Side-chain changes in a nanobody against a cupin domain protein

The nanobody covers a patch of its target, a cupin type-2 domain-containing protein, formed by the N-terminal stretch, a neighbouring strand and a helix near the C-terminus. The patch offers exposed backbone and hydrophobic side chains among charged ones. Every structure and every effect on binding described here is computed, not measured.

Target sequence: MIDKIKWDQVTEEWVSPNISRRLVYLNNVMVAKLFLRKGTFVPEHHHESEQITWVFKGALEFQIEGRKVVVGEGQVLPIPSNVPHAATALEDTEEVDIFSPIRRDWLEGKDTYLRRT

Starting nanobody: EVQLLESGGGLVQPGGSLRLSCAASGFTFGDHPMSWVRQAPGKGPEWVSGIKESGDDTYYARSVEGRFTISRDNSKNTLYLQMNSLRAEDTAVYYCAKVWGFSRYMRFVVITHRGQGTLVTVSS

Folding the sequences together gives this model.
Amino acid sequence: MIDKIKWDQVTEEWVSPNISRRLVYLNNVMVAKLFLRKGTFVPEHHHESEQITWVFKGALEFQIEGRKVVVGEGQVLPIPSNVPHAATALEDTEEVDIFSPIRRDWLEGKDTYLRRT
Amino acid sequence: EVQLLESGGGLVQPGGSLRLSCAASGFTFGDHPMSWVRQAPGKGPEWVSGIKESGDDTYYARSVEGRFTISRDNSKNTLYLQMNSLRAEDTAVYYCAKVWGFSRYMRFVVITHRGQGTLVTVSS
Repeated sequence: MIDKIKWDQVTEEWVSPNISRRLVYLNNVMVAKLFLRKGTFVPEHHHESEQITWVFKGALEFQIEGRKVVVGEGQVLPIPSNVPHAATALEDTEEVDIFSPIRRDWLEGKDTYLRRT
Repeated sequence: EVQLLESGGGLVQPGGSLRLSCAASGFTFGDHPMSWVRQAPGKGPEWVSGIKESGDDTYYARSVEGRFTISRDNSKNTLYLQMNSLRAEDTAVYYCAKVWGFSRYMRFVVITHRGQGTLVTVSS
């Protein structure tokens, strides 16, 4: 049965001491709610999934296309398929990533780059 | 009404063992995947282990793999968690959870119902 979900009902996985995520997904779309502690660095990576990052609290500094782009509260960053990017949390950050297609590497535990953060 | 009743928690020394049980009622237990989740103070619910409807497929968080064993007895409407080689970081309230997911990946689930929990304290 289709029904509403509160984020506090979704299991929280701490991928490292500094990053947690909660995932809601269908066959083709995933919404990931992440918390990153201030100073957390997500190493450069890329993936087939298109990504939209939406910062709700705090700020992320992305390294993308040879540039630094700061995404703050209420701002979004669209990242096309296979574009390499890295990120640093400038503050304790709450943000949502929207992916299509879904991040199967996350679901299958093939996400080693996050576990070193 | 869905009811889940956890039991078997307690105080145990590091390296010790506990077996948790969960009595389920108010739904067709054998038609639903189940999980154990735990919650330490100030943290969100951490998924620990999951089991599919028949009991043949079991899944574990990396932090507990090799130490914990989930099982179910559908004839008794009961879910179990055998916890061995317990560590201080396993200290938490453990919840039996009726879960729902949009796919077959058990690690990433939505808790639809849980019980009151049973406290596990691992301390010297």

At the start, Val109 and Ile111 in the nanobody's CDR3 loop pair backbone to backbone with target Thr11 and Gln9, while framework Gly44 and Pro45 hydrogen-bond to target Glu12. Each design is made from, and compared with, the best so far, called the template. Residues belong to the nanobody unless marked as the target's, and changes lie in CDR3 unless noted.

The first design, Trp100→Val/Val110→His, replaces a tryptophan with no steady target contact and a valine resting on target Ile5. Predicted affinity falls, and no reliable pose emerges. Polar histidine may suit that hydrophobic spot poorly, but either change could be responsible.

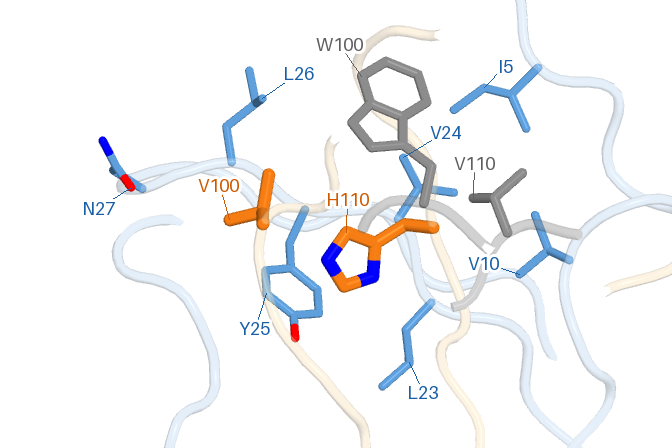
Trp100→Val/Val110→His near target Ile5 and Val24, with old side chains gray, new ones orange and target residues blue. Here and below, any dashes link polar atoms that lie close in one sampled model; the discussion ignores those that don't recur across predictions.

Thr112→Val alters a residue that grazes target Gln9. It is predicted to diminish binding. The pose is uncertain, and so slight a contact does not explain the loss.

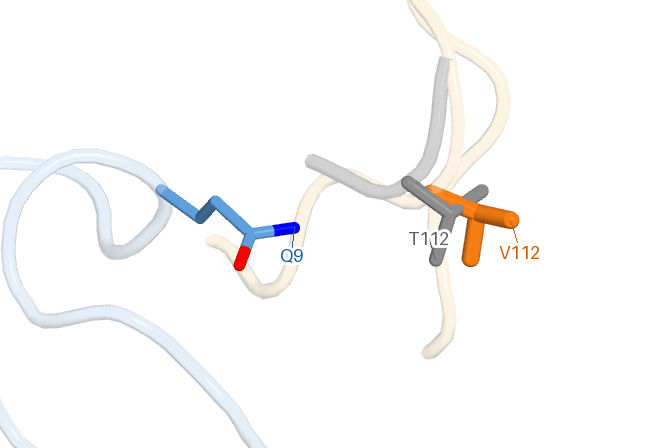
Thr112→Val beside target Gln9, laid onto the template's pose.

Tyr105→Leu/Phe108→Met removes two rings: the tyrosine lies against target Leu107 and Glu108, the phenylalanine against target Glu13, Leu23, Tyr25 and Leu107. This design is predicted to bind more weakly and cannot be placed with confidence. Lost aromatic packing at either site is a plausible cause.

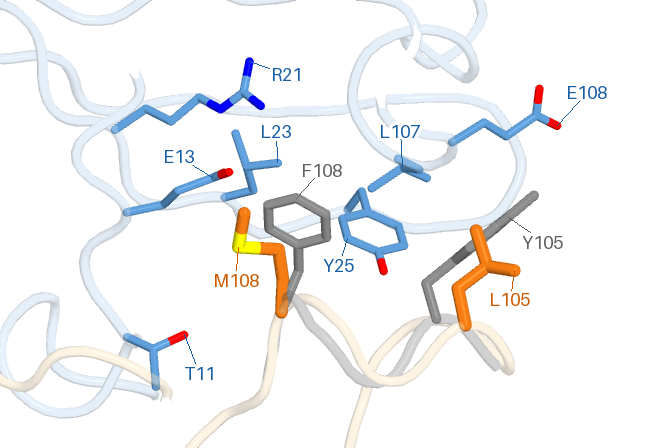
Tyr105→Leu/Phe108→Met with target Leu23, Tyr25, Leu107 and Glu108.

Val109→Tyr changes a residue whose backbone hydrogen-bonds to target Thr11. The change is predicted to destabilize the complex, leaving no dependable pose. Valine branches at its beta carbon and favors an extended backbone, which may support the pairing.

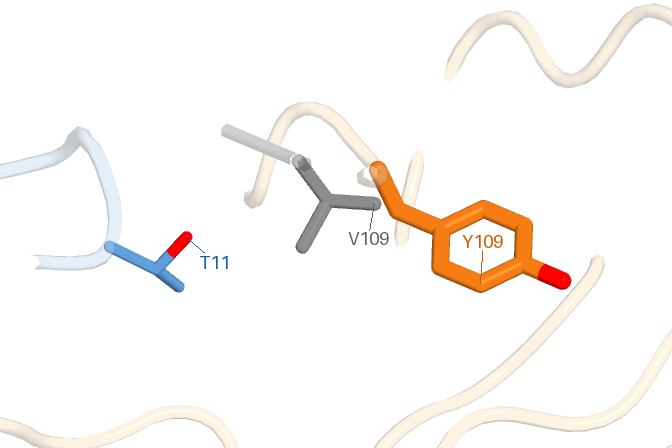
Val109→Tyr at target Thr11, overlaid on the template's pose.

Ser103→Gly removes a side chain that touches and hydrogen-bonds to target Tyr25. Predicted affinity rises, and this becomes the template. Glycine only brushes that tyrosine, and the framework bonds to target Glu12 disappear, so contacts do not explain the gain. Perhaps glycine lets the loop turn with less strain.

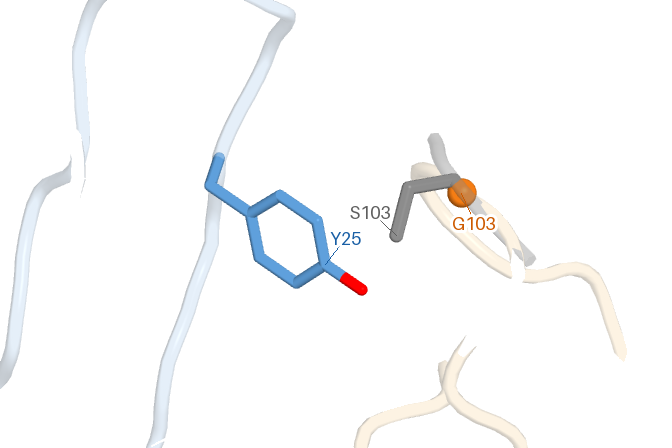
Ser103→Gly beside target Tyr25.

Phe108→Arg replaces the ring now lying against target Glu13, Leu23 and Leu107. Predicted affinity falls sharply, with no trustworthy pose. A positive charge probably sits badly among these leucines and near target Arg21.

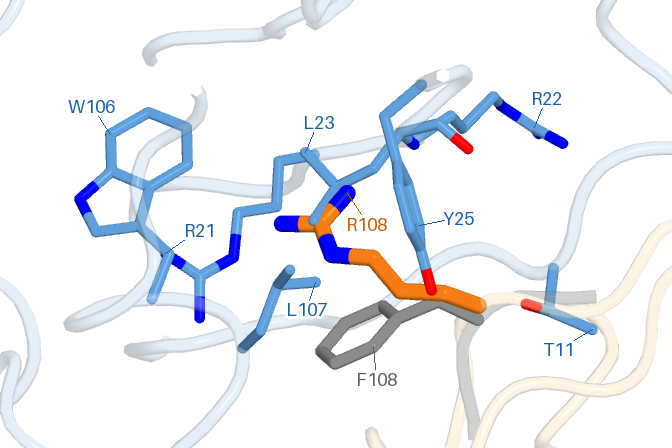
Phe108→Arg on the template's pose, near target Arg21, Leu23 and Leu107.

In Arg104→His/Arg107→Thr/Val109→Met, the first residue sits near the target's own Arg104, and the other two bond through their backbones to target Thr11. The design is predicted to bind far more weakly, and its placement is unresolved. Losing valine's branching may again matter, though the three effects cannot be separated.

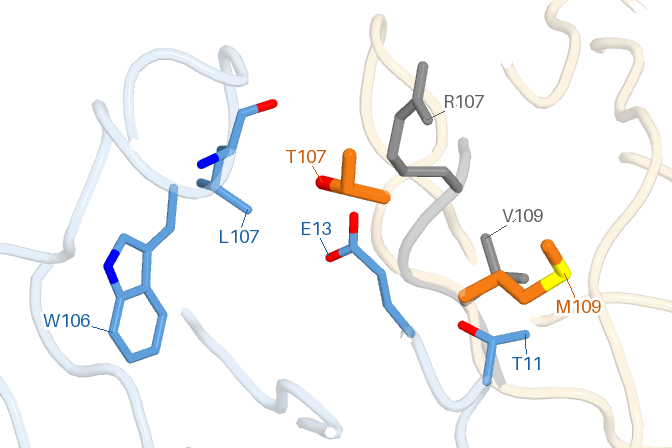
Arg107→Thr and Val109→Met on the template's pose, with target Thr11, Glu13 and Trp106.

Next comes Phe102→Leu/Arg104→Lys/Thr112→Lys. The phenylalanine contacts target Ile5, Val24 and Tyr25, the arginine lies near target Arg104, and the threonine grazes target Gln9. Together the changes are predicted to stabilize the complex, and all are carried forward. Leu102 keeps target Val24 and Tyr25, Lys104 brushes target Tyr25, and Lys112 just reaches target Asp3 and Lys4. The framework regains its bonds to target Glu12 and adds packing on target Trp14. Better seating or less charge repulsion could account for the gain.

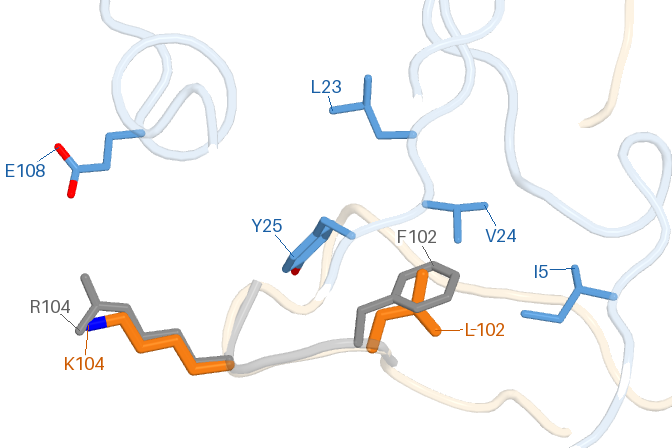
Phe102→Leu and Arg104→Lys with target Ile5, Val24 and Tyr25.

Gly101→Val/Phe108→Asn changes a glycine with no steady contact and the ring touching target Leu23 and Leu107. The pair is predicted to boost binding and joins the template. Val101 has no lasting partner, and Asn108 retains target Leu107. Elsewhere, the Gly103 backbone bonds to target Tyr25, Val109 packs against target Thr11, and Lys112 forms a salt bridge with target Asp3. Either change may be helping by reshaping the loop.

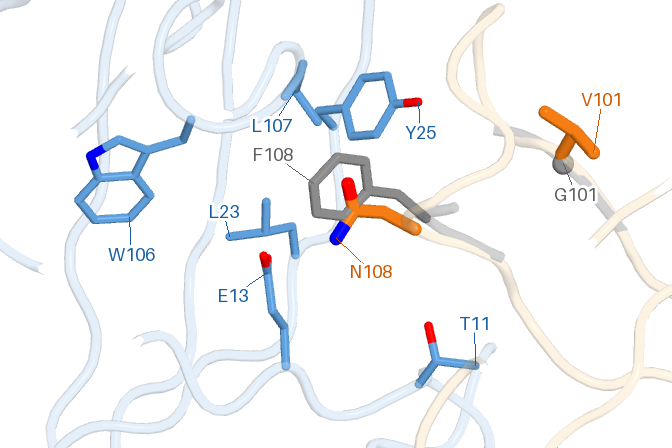
Gly101→Val/Phe108→Asn with target Leu23, Tyr25 and Leu107.

Tyr105→Leu, now alone, replaces a residue that lies against target Tyr25 and Leu107 and hydrogen-bonds to target Arg104. Predicted affinity falls. Of those partners leucine keeps only target Leu107, suggesting that this site rewards a broad ring with a polar tip.

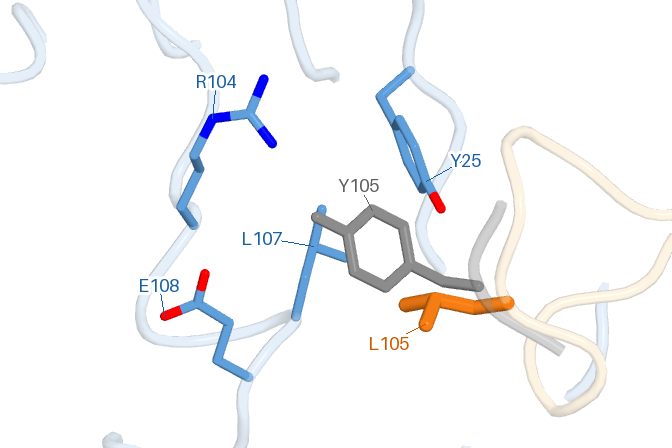
Tyr105→Leu among target Tyr25, Arg104 and Leu107.

Gly103→Phe adds a ring where the backbone bonds to target Tyr25. It is predicted to destabilize the complex greatly. The ring meets target Tyr25 and Leu26, but the backbone bond is lost, as are Asn108's packing and Lys112's salt bridge. Bulk here probably distorts the loop, costing more than the new contacts return.

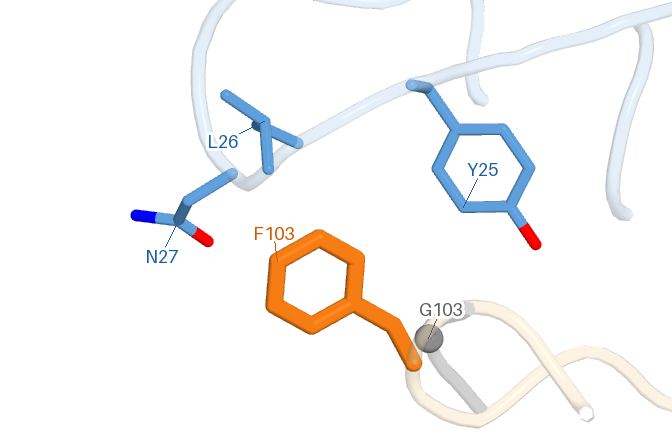
Gly103→Phe beside target Tyr25, Leu26 and Asn27.

Gly30→Ser/Asn108→Gly/Val110→Tyr alters a CDR1 residue with no steady contact, the asparagine on target Leu107 and the valine on target Ile5. Predicted affinity falls steeply. Ser30 finds no partner and Gly108 only skims the surface, while Tyr110 touches target Ile5 and bonds to target Gln9. The framework contacts around target Glu12 rearrange, so the larger ring or a looser loop may be shifting the whole nanobody.

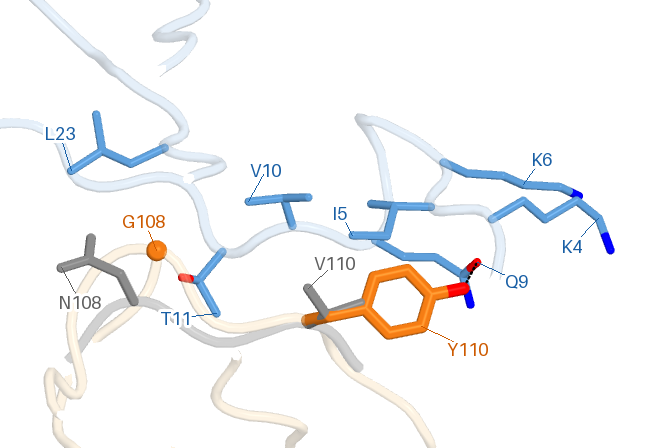
Asn108→Gly and Val110→Tyr with target Ile5, Gln9 and Leu23.

Lys112→Ala removes the side chain bridging to target Asp3. Predicted affinity is essentially unchanged, and the template keeps lysine. Alanine makes no steady contact, while Val110 gains one with target Gln9. The bridge seems to be worth little, as is common for charges exposed to water.

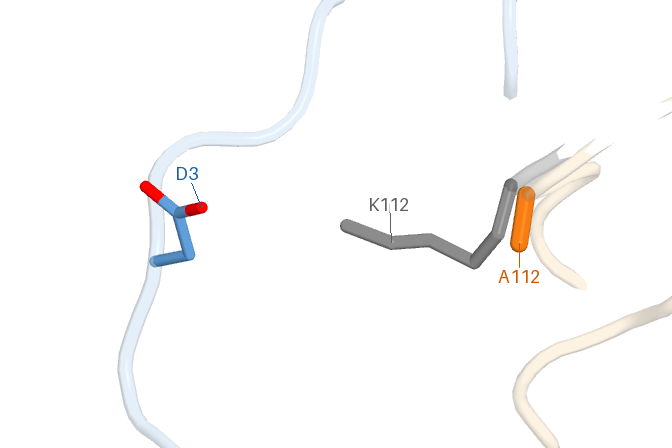
Lys112→Ala beside target Asp3.

Leu102→Phe restores the starting residue where leucine rests on target Val24 and Tyr25. This design is predicted to bind more weakly. Phenylalanine adds contact with target Ile5 and a backbone bond to target Tyr25, but Gly103, Asn108 and Lys112 each lose an interaction. The smaller leucine probably lets the rest of the loop settle better.

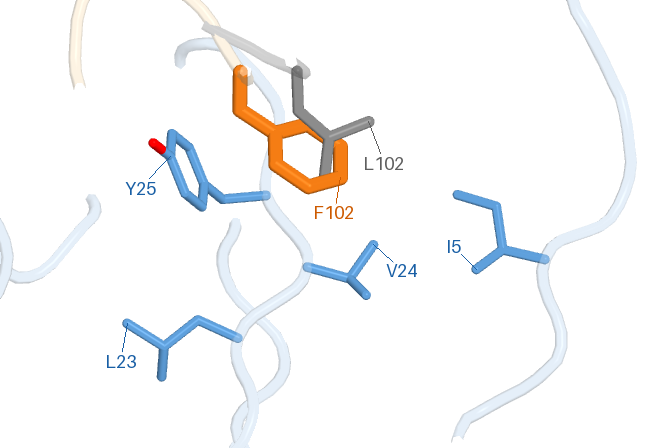
Leu102→Phe with target Ile5, Val24 and Tyr25.

Lys112→Asp reverses the charge facing target Asp3. It is predicted to diminish binding. Aspartate merely grazes target Gln9. Since alanine is tolerated, repulsion from target Asp3 is a likelier cause than the missing bridge.

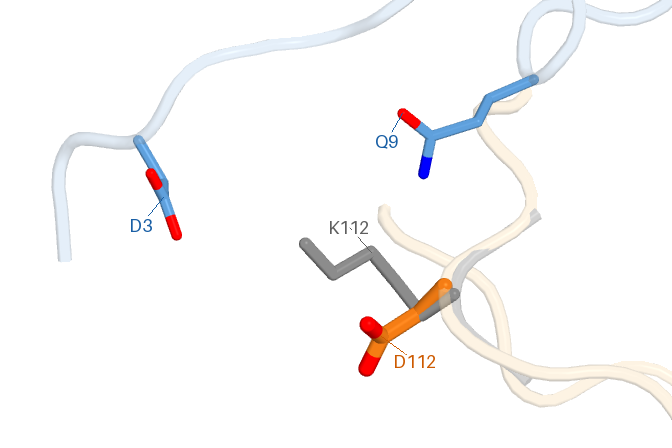
Lys112→Asp near target Asp3 and Gln9.

Val110→Leu lengthens the side chain on target Ile5. Predicted affinity falls a long way, and no convincing pose remains. Both residues are hydrophobic, so valine's compact, beta-branched shape is probably what counts.

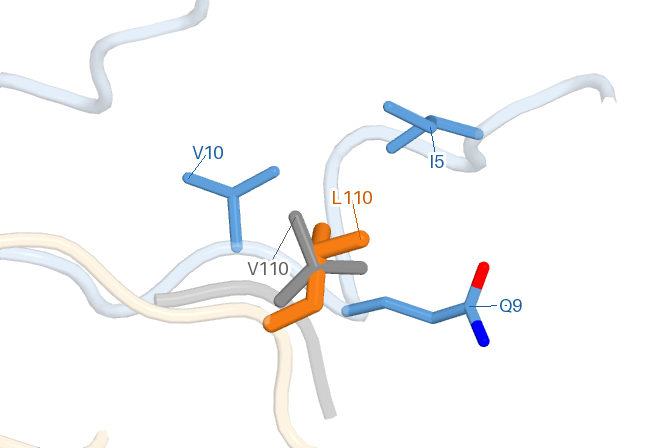
Val110→Leu with target Ile5, Gln9 and Val10.

Asn108→Pro replaces the residue lying against target Leu107. The design is predicted to bind more tightly and becomes the template. Proline rests on target Leu23, Tyr105 gains a hydrogen bond to target Glu108, and framework Lys43 meets target Trp14. Proline may hold the loop in a suitable shape just ahead of the paired backbone while offering a nonpolar face.

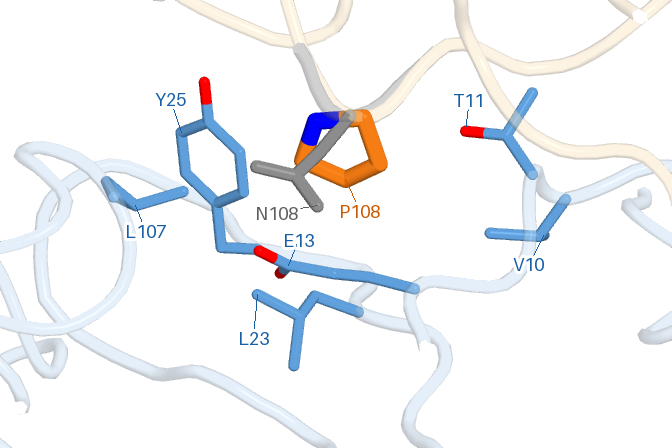
Asn108→Pro among target Leu23, Tyr25 and Leu107.

Ile111→Met changes a residue that bonds through its backbone to target Gln9 and packs against target Thr11. It is predicted to destabilize the complex severely. Methionine keeps the backbone pairing but loses a further bond to target Gln9, and leans on that residue instead of target Thr11. A flexible, unbranched chain probably braces this segment less well.

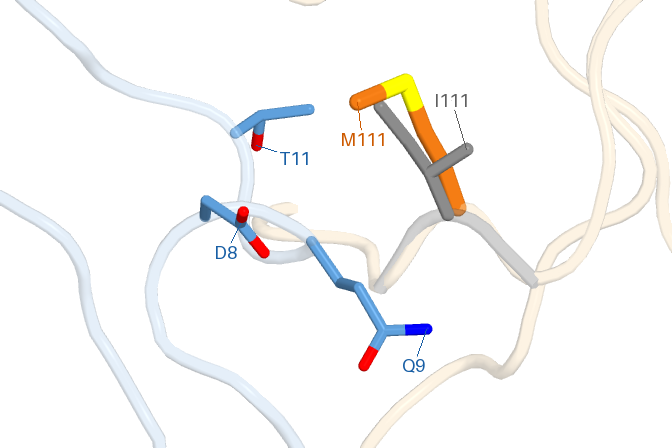
Ile111→Met with target Asp8, Gln9 and Thr11.

The best design overall carries Gly101→Val/Phe102→Leu/Ser103→Gly/Arg104→Lys/Phe108→Pro/Thr112→Lys. It is predicted to bind far more tightly than the start, with a confidently modelled interface.

Final nanobody: EVQLLESGGGLVQPGGSLRLSCAASGFTFGDHPMSWVRQAPGKGPEWVSGIKESGDDTYYARSVEGRFTISRDNSKNTLYLQMNSLRAEDTAVYYCAKVWVLGKYMRPVVIKHRGQGTLVTVSS

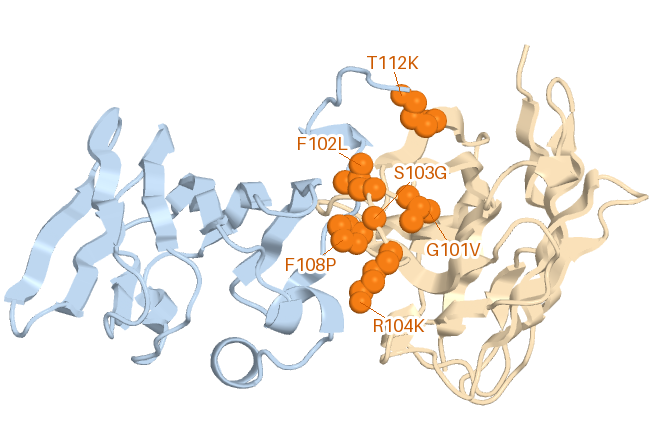
The whole final complex, with the target pale blue, the nanobody pale orange and side chains that differ from the start as orange spheres.

For this target, the predictions favor a CDR3 that pairs with the backbone of target Gln9 and Thr11 through a run of beta-branched residues, Val109, Val110 and Ile111, with Val110 resting on target Ile5. Around it they favor leucine at 102 against target Val24 and Tyr25, glycine at 103, tyrosine at 105 reaching the target's helix, and proline at 108 on target Leu23. Framework contacts with target Thr11, Glu12 and Trp14 extend the interface, and position 112 accepts lysine or alanine. The predictions argue against bulk at 103, arginine at 108, aspartate at 112, and longer or aromatic replacements at 109 to 111, even when the new side chain adds contacts of its own.